The binder covers a largely helical face of a sigma factor from Micromonospora, where leucine, isoleucine and aromatic side chains lie among arginines. It is a 63-residue minibinder that meets this surface with its first and third helices.

Target sequence: MDEDERARLAEFVGSRTPALMRVAYLLTGDRNAAEDLFQSALARTIPKWETIRHADPEGYLRVVMYREQISWWRRLHGGSATDAAPR

Starting binder: MAEEELSKEERELERRKLAVMRELVEAAETLPIDEAIKKMEEIGEKNPDLRPLVDMYIERVRQ

In silico complex, binder last:
């Protein structure tokens, strides 16, 4: 990622973090968990920035956060849904 | 013949979970608390297999 693209990513993050952190807090109910969720989603966004910045980067981040929260919830409450091989 | 059906059903369920989550978040973001809860109850009734997920967020917004 070149310097101009890094600067545009930083601008996007700076302007959208308040809204995205509110979503993360709603999803998790805990400030530390919200921070972890947002940072994880952001880390997944960085390698794809050049592609998604032309479409809907905030929407992409929201979907990543929803997926991670659904996966986390499934491991806590939905363990009965599959006969996963025991370890 | 039908092995891809299990994968297809899992993909469809995941898409539905994402759509439900998006609706729950939008309701919580855009509506007063009482209206958000009413919308979330409707979502849970339309998606009974996802009721535990929906109920968790109703509890969270109820405070």
């Amino acid at each position: 990622m070149d310097e101009d693209e890094r600067a545009r990513l930083a601008e996007f993050v700076g302007s959208r973090t308040p809204a995205l952190m509110r979503v993360a807090y709603l999803l998790t109910g805990d400030r530390n968990a919200a921070e972890d969720l947002f940072q994880s989603a952001l880390a997944r966004t960085i390698p794809k920035w050049e592609t998604i910045r032309h479409a809907d980067p905030e929407g992409y981040l929201r979907v990543v956060m929803y997926r991670e929260q659904i996966s986390w919830w499934r491991r806590l409450h939905g363990g009965s849904a599959t006969d996963a091989a025991p370890r | 013949m039908a092995e891809e059906e299990l994968s297809k059903e899992e993909r469809e369920l995941e898409r539905r979970k994402l759509a439900v989550m998006r609706e729950l978040v939008e309701a919580a973001e855009t509506l007063p608390i009482d209206e958000a809860i009413k919308k979330m109850e409707e979502i849970g009734e339309k998606n009974p297999d996802l009721r535990p997920l929906v109920d968790m967020y109703i509890e969270r917004v109820r405070q």

All structures and outcomes here are computed, not measured. Every mutation is in the binder, and each mutant is built on and compared with the current lead, initially the starting design.

The E14→V/M21→H mutant's predicted affinity is far lower than the lead's. In helix 1, M21 lies against target L27, Y66 and I70, while E14 only grazes target R67. The mutant cannot be placed reliably, but polar histidine plausibly suits that hydrophobic patch poorly.

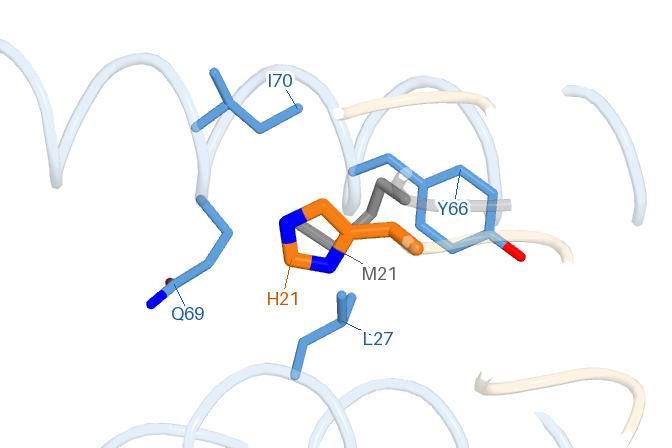
M21→H beside target L27, Y66 and I70, with the old side chain gray, the new one orange and target residues blue. Throughout, dashed lines are the polar contacts of just the one model drawn; the discussion ignores those that don't recur across predictions.

Following L18→F/R60→Q, modelled affinity decreases sharply. L18 rests on target Y66, R67 and I70. R60, in helix 3, hydrogen-bonds to the backbone of target L27 and lies along T28 and G29. No trustworthy pose emerges; either the bulkier ring or the shorter glutamine could be responsible.

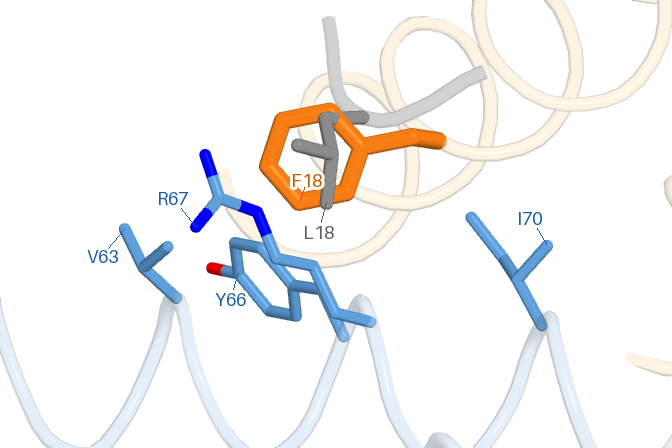
L18→F with target V63, Y66, R67 and I70.

Once M56→A/R60→Q is introduced, the design is expected to become a much weaker binder. Its placement is uncertain, but alanine offers little to replace M56's contact with target W73, and glutamine may again fall short of the target backbone.

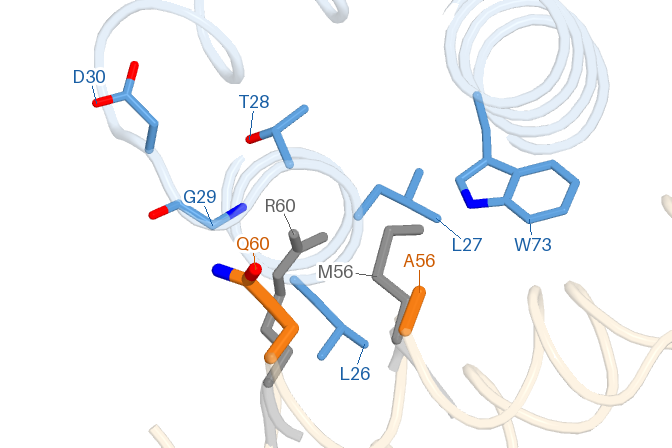
M56→A/R60→Q laid onto the lead's pose, with target L27, T28, G29 and W73.

With E29→W/R60→L, the binder is predicted to hold the target far less firmly. Tryptophan cannot keep the salt bridge from E29, in helix 1, to target R62, and leucine's side chain cannot donate R60's hydrogen bond. Lacking a dependable pose, these explanations remain inferences.

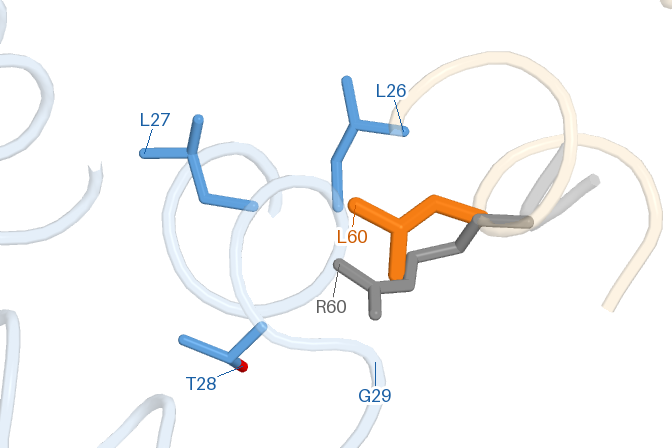
R60→L laid onto the lead's pose, near target L26, L27, T28 and G29.

For L18→W/Y57→F, computed affinity falls steeply, and no convincing arrangement is found. Tryptophan may crowd leucine's place beside target Y66 and I70. Phenylalanine lacks the hydroxyl through which Y57, in helix 3, bonds to the backbone of target L27.

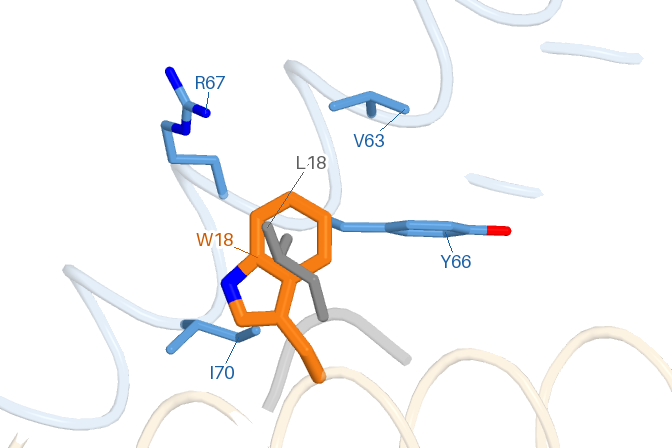
L18→W among target V63, Y66, R67 and I70.

With Y57→T/R60→Q in place, predicted engagement is far worse, and the pose is unresolved. Both side chains that bond to the backbone of target L27 are shortened. Every mutant replacing R60 has fared badly, which suggests that it matters, although it never changes alone.

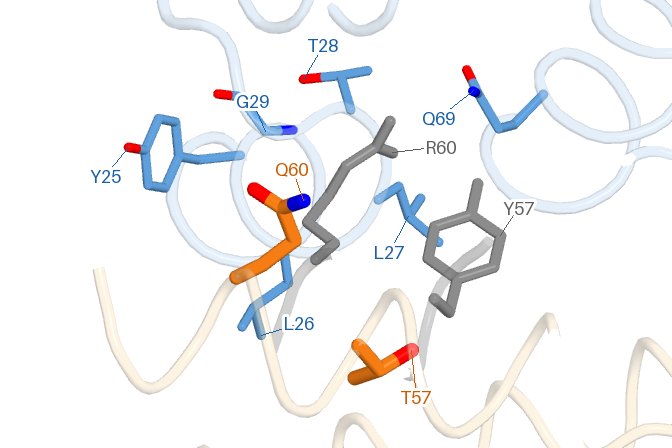
Y57→T/R60→Q near target L26, L27, T28 and G29.

The K17→Y/E29→W mutant appears to have lower affinity in the model. Tyrosine keeps K17's contact with target I70 and packs against target R74, removing a close approach of like charges. Tryptophan trades the salt bridge for contact with target A19, R22 and V23. The lost ion pair may outweigh the added packing.

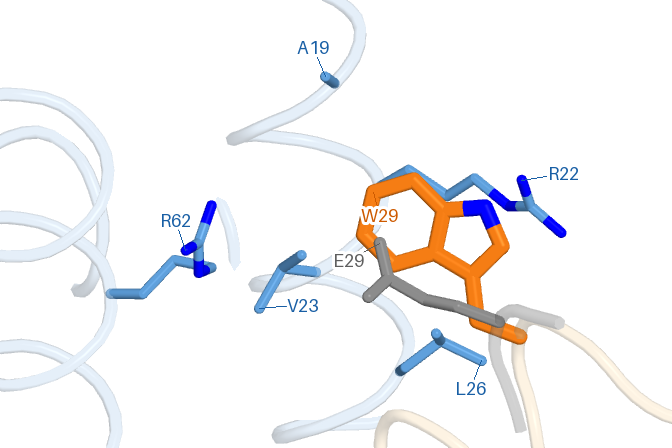
E29→W with target A19, R22, V23 and R62.

After L18→D/V61→L, predicted affinity decreases greatly, leaving no credible pose. Aspartate puts a charge where leucine meets target Y66 and I70, a likely penalty. V61, in helix 3, only brushes target L26, and the effect of enlarging it is unknown.

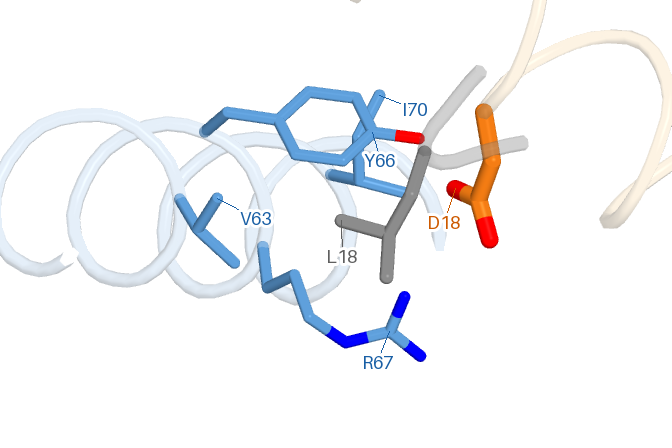
L18→D beside target V63, Y66, R67 and I70.

E29→D/L53→I makes a weaker binder by prediction. Aspartate pairs with target R22 as well as R62, isoleucine keeps L53's contact with target W73, and binder R60 gains contact with target L26. These contacts do not explain the decline.

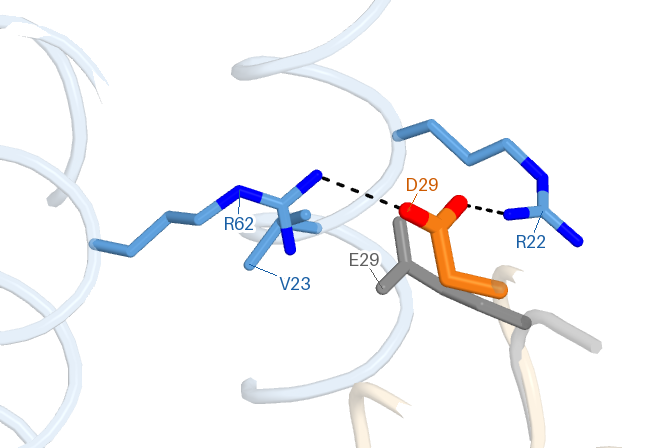
E29→D with target R22, V23 and R62.

With R15→E/Y57→F, the modelled binder holds the target more firmly. R15, in helix 1, has no steady partner, whereas glutamate forms a salt bridge with target R67. Phenylalanine gives up the backbone hydrogen bond and only skims target L26 and L27. Target L26 gains contact with binder R60 but loses V25 and A28. The charge reversal is a plausible, unisolated source of the gain. Both mutations pass into the new lead.

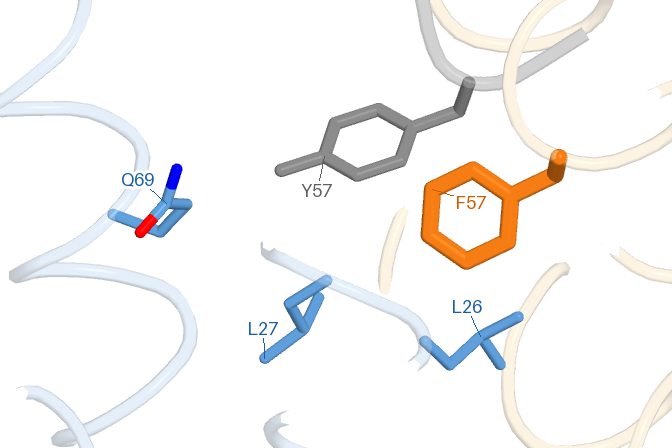
Y57→F near target L26, L27 and Q69.

The P52→R/L53→V mutant's predicted affinity is roughly maintained. Position 52 moves from grazing target P86 to grazing R87, and valine keeps target W73 while losing P86. The pose shifts and binder F57 settles on target L27, perhaps compensating. The lead is unchanged.

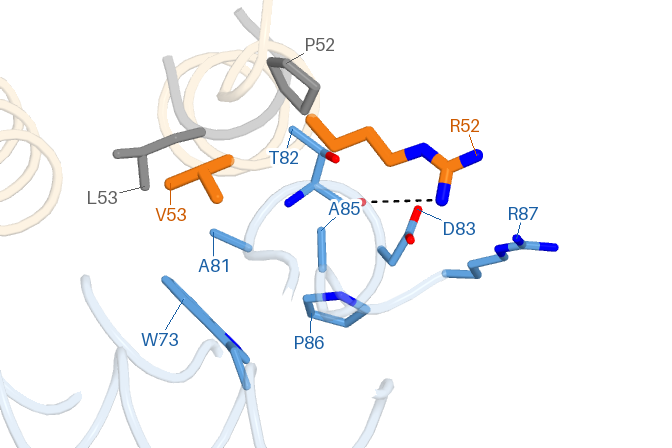
P52→R/L53→V with target W73, P86 and R87.

With E14→D/L53→I, the target is engaged better in the prediction. Aspartate preserves the contact with target I70 and the salt bridge to R74 that E14 makes in the current lead. Isoleucine keeps target W73 but leaves P86. Binder M21 gains target Q69, while L18 loses target V63. These small changes give no clear cause, and L53→I also appeared in a weaker mutant. This pair is carried forward.

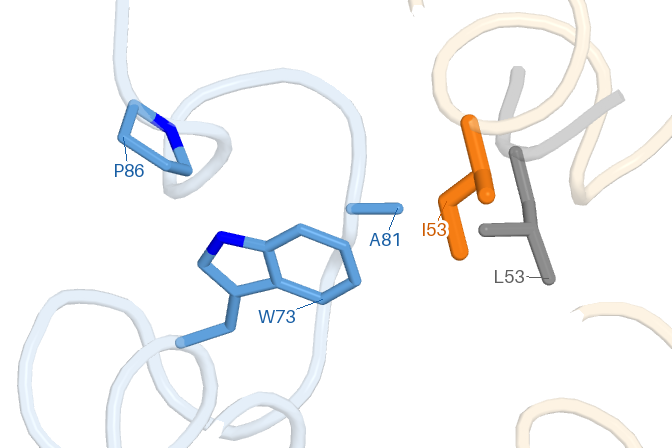
L53→I beside target W73, A81 and P86.

For F57→W/Q63→M, affinity is computed to be lower. The larger ring adds target L27 to its contact with L26, but the binder's terminal residue loses its light touch on target Y25, and M21 loses target Q69. Broader aromatic contact does not ensure a gain.

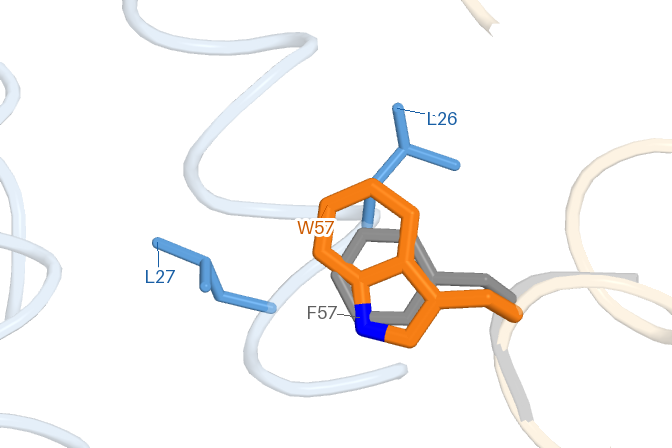
F57→W with target L26 and L27.

Following P52→A/F57→Y, expected affinity decreases. Alanine loses proline's faint contact with target T82. Tyrosine packs on target L26 and L27 without recovering its original hydrogen bond, and binder V25 regains target L26. An unsatisfied hydroxyl or the loss of proline's rigidity might be the cost.

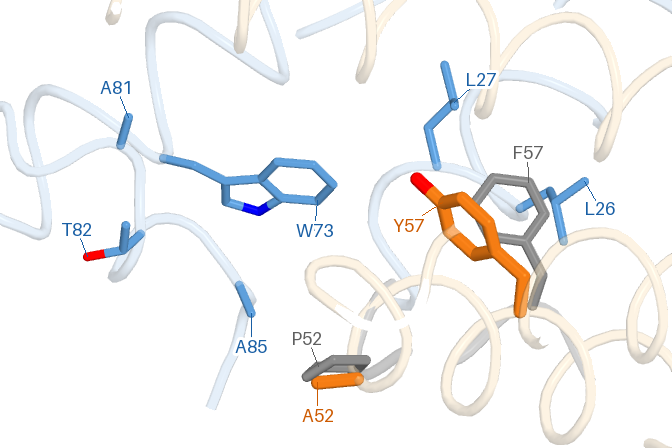
P52→A/F57→Y with target L26, L27, W73 and T82.

Once E3→L/V61→W is introduced, the predicted binding is weaker. Position 3, in a loop, has no steady target contact either way, while tryptophan rests on target L26, which valine only brushes. The contacts leave the loss unexplained.

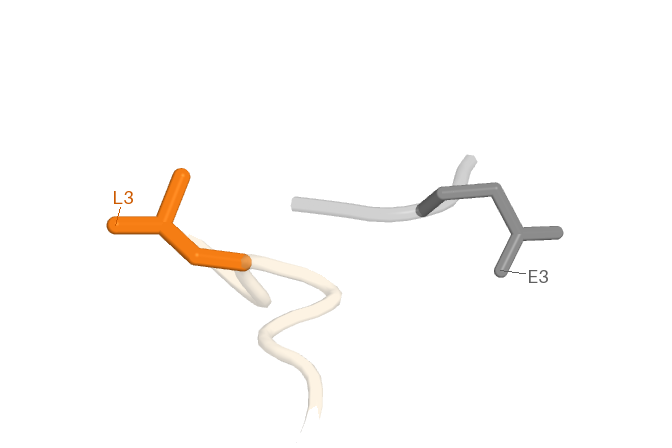
E3→L with the old binder laid onto the new pose and no target residue close enough to draw.

With M21→I/M56→L, the binder is expected to grip more firmly. Isoleucine retains target L27, Y66, I70 and W73, dropping Q69. Leucine only skims target W73 and A84, where methionine packs on W73 and A85, and binder Q63 gains a hydrogen bond to target Y25. A less flexible, branched side chain may suit the hydrophobic patch, though neither mutation can be credited alone. The mutant becomes the lead.

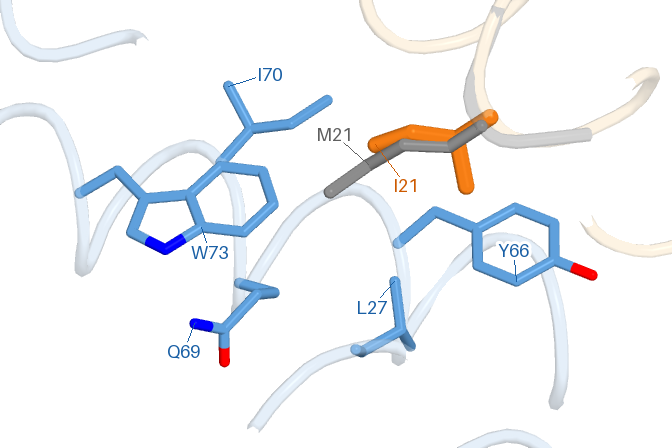
M21→I among target L27, Y66, Q69, I70 and W73.

The D14→E/I21→G mutant's modelled affinity drops sharply. Glutamate keeps the salt bridge to target R74 but loses I70, and glycine retains only a trace of contact with target W73. The pose shifts: binder A28 and F57 reach target L26 and W73 respectively, but L6 leaves target R74 and the bridge from E15 to target R67 breaks. Since earlier leads tolerate E14, glycine is the likelier cause, emptying the hydrophobic patch and perhaps loosening the helix.

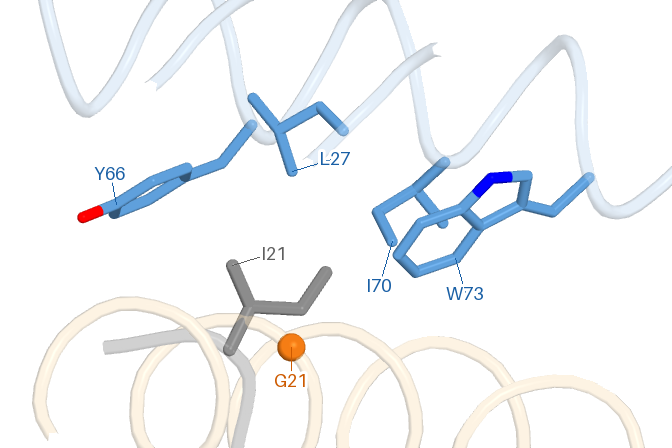
I21→G with target L27, Y66, I70 and W73.

With E29→W/D49→H in place, computed engagement is far worse. Tryptophan again exchanges the bridge to target R62 for packing on target A19, R22 and V23, and binder I21 loses target W73. Loop position 49 has no steady contact before or after. Every E29→W mutant declines, consistent with a need for the ion pair.

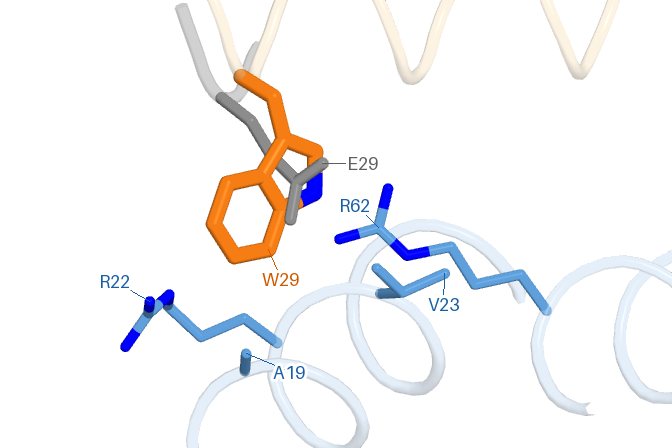
E29→W beside target A19, R22, V23 and R62.

The best design overall carries E14→D/R15→E/M21→I/L53→I/M56→L/Y57→F. It is predicted to bind far better than the starting design, with a confidently modelled interface.

Final binder: MAEEELSKEERELDERKLAVIRELVEAAETLPIDEAIKKMEEIGEKNPDLRPIVDLFIERVRQ

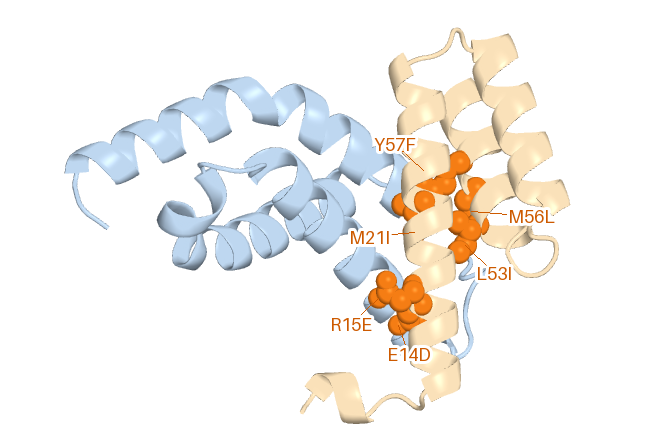
The final complex, with the target pale blue, the binder pale orange and side chains that differ from the start as orange spheres.

The predictions favor a hydrophobic center flanked by acids. On helix 1, binder L18, I21 and V25 cover the patch around target L27, Y66 and I70, while D14, E15 and E29 pair with target R74, R67 and R62 respectively. On helix 3, they favor a branched aliphatic residue at 53 against target W73, phenylalanine at 57 against target L26 and L27, and arginine at 60 bonding to the backbone of those leucines. Terminal Q63 adds a hydrogen bond to target Y25.

Because the mutations come in pairs, the cautions are provisional. The predictions disfavor aromatic or acidic residues at binder position 18, histidine or glycine at 21, tryptophan at 57 or 61, and replacing E29 or R60. Here, moderately sized hydrophobic side chains and well-placed charges are expected to serve better than added bulk.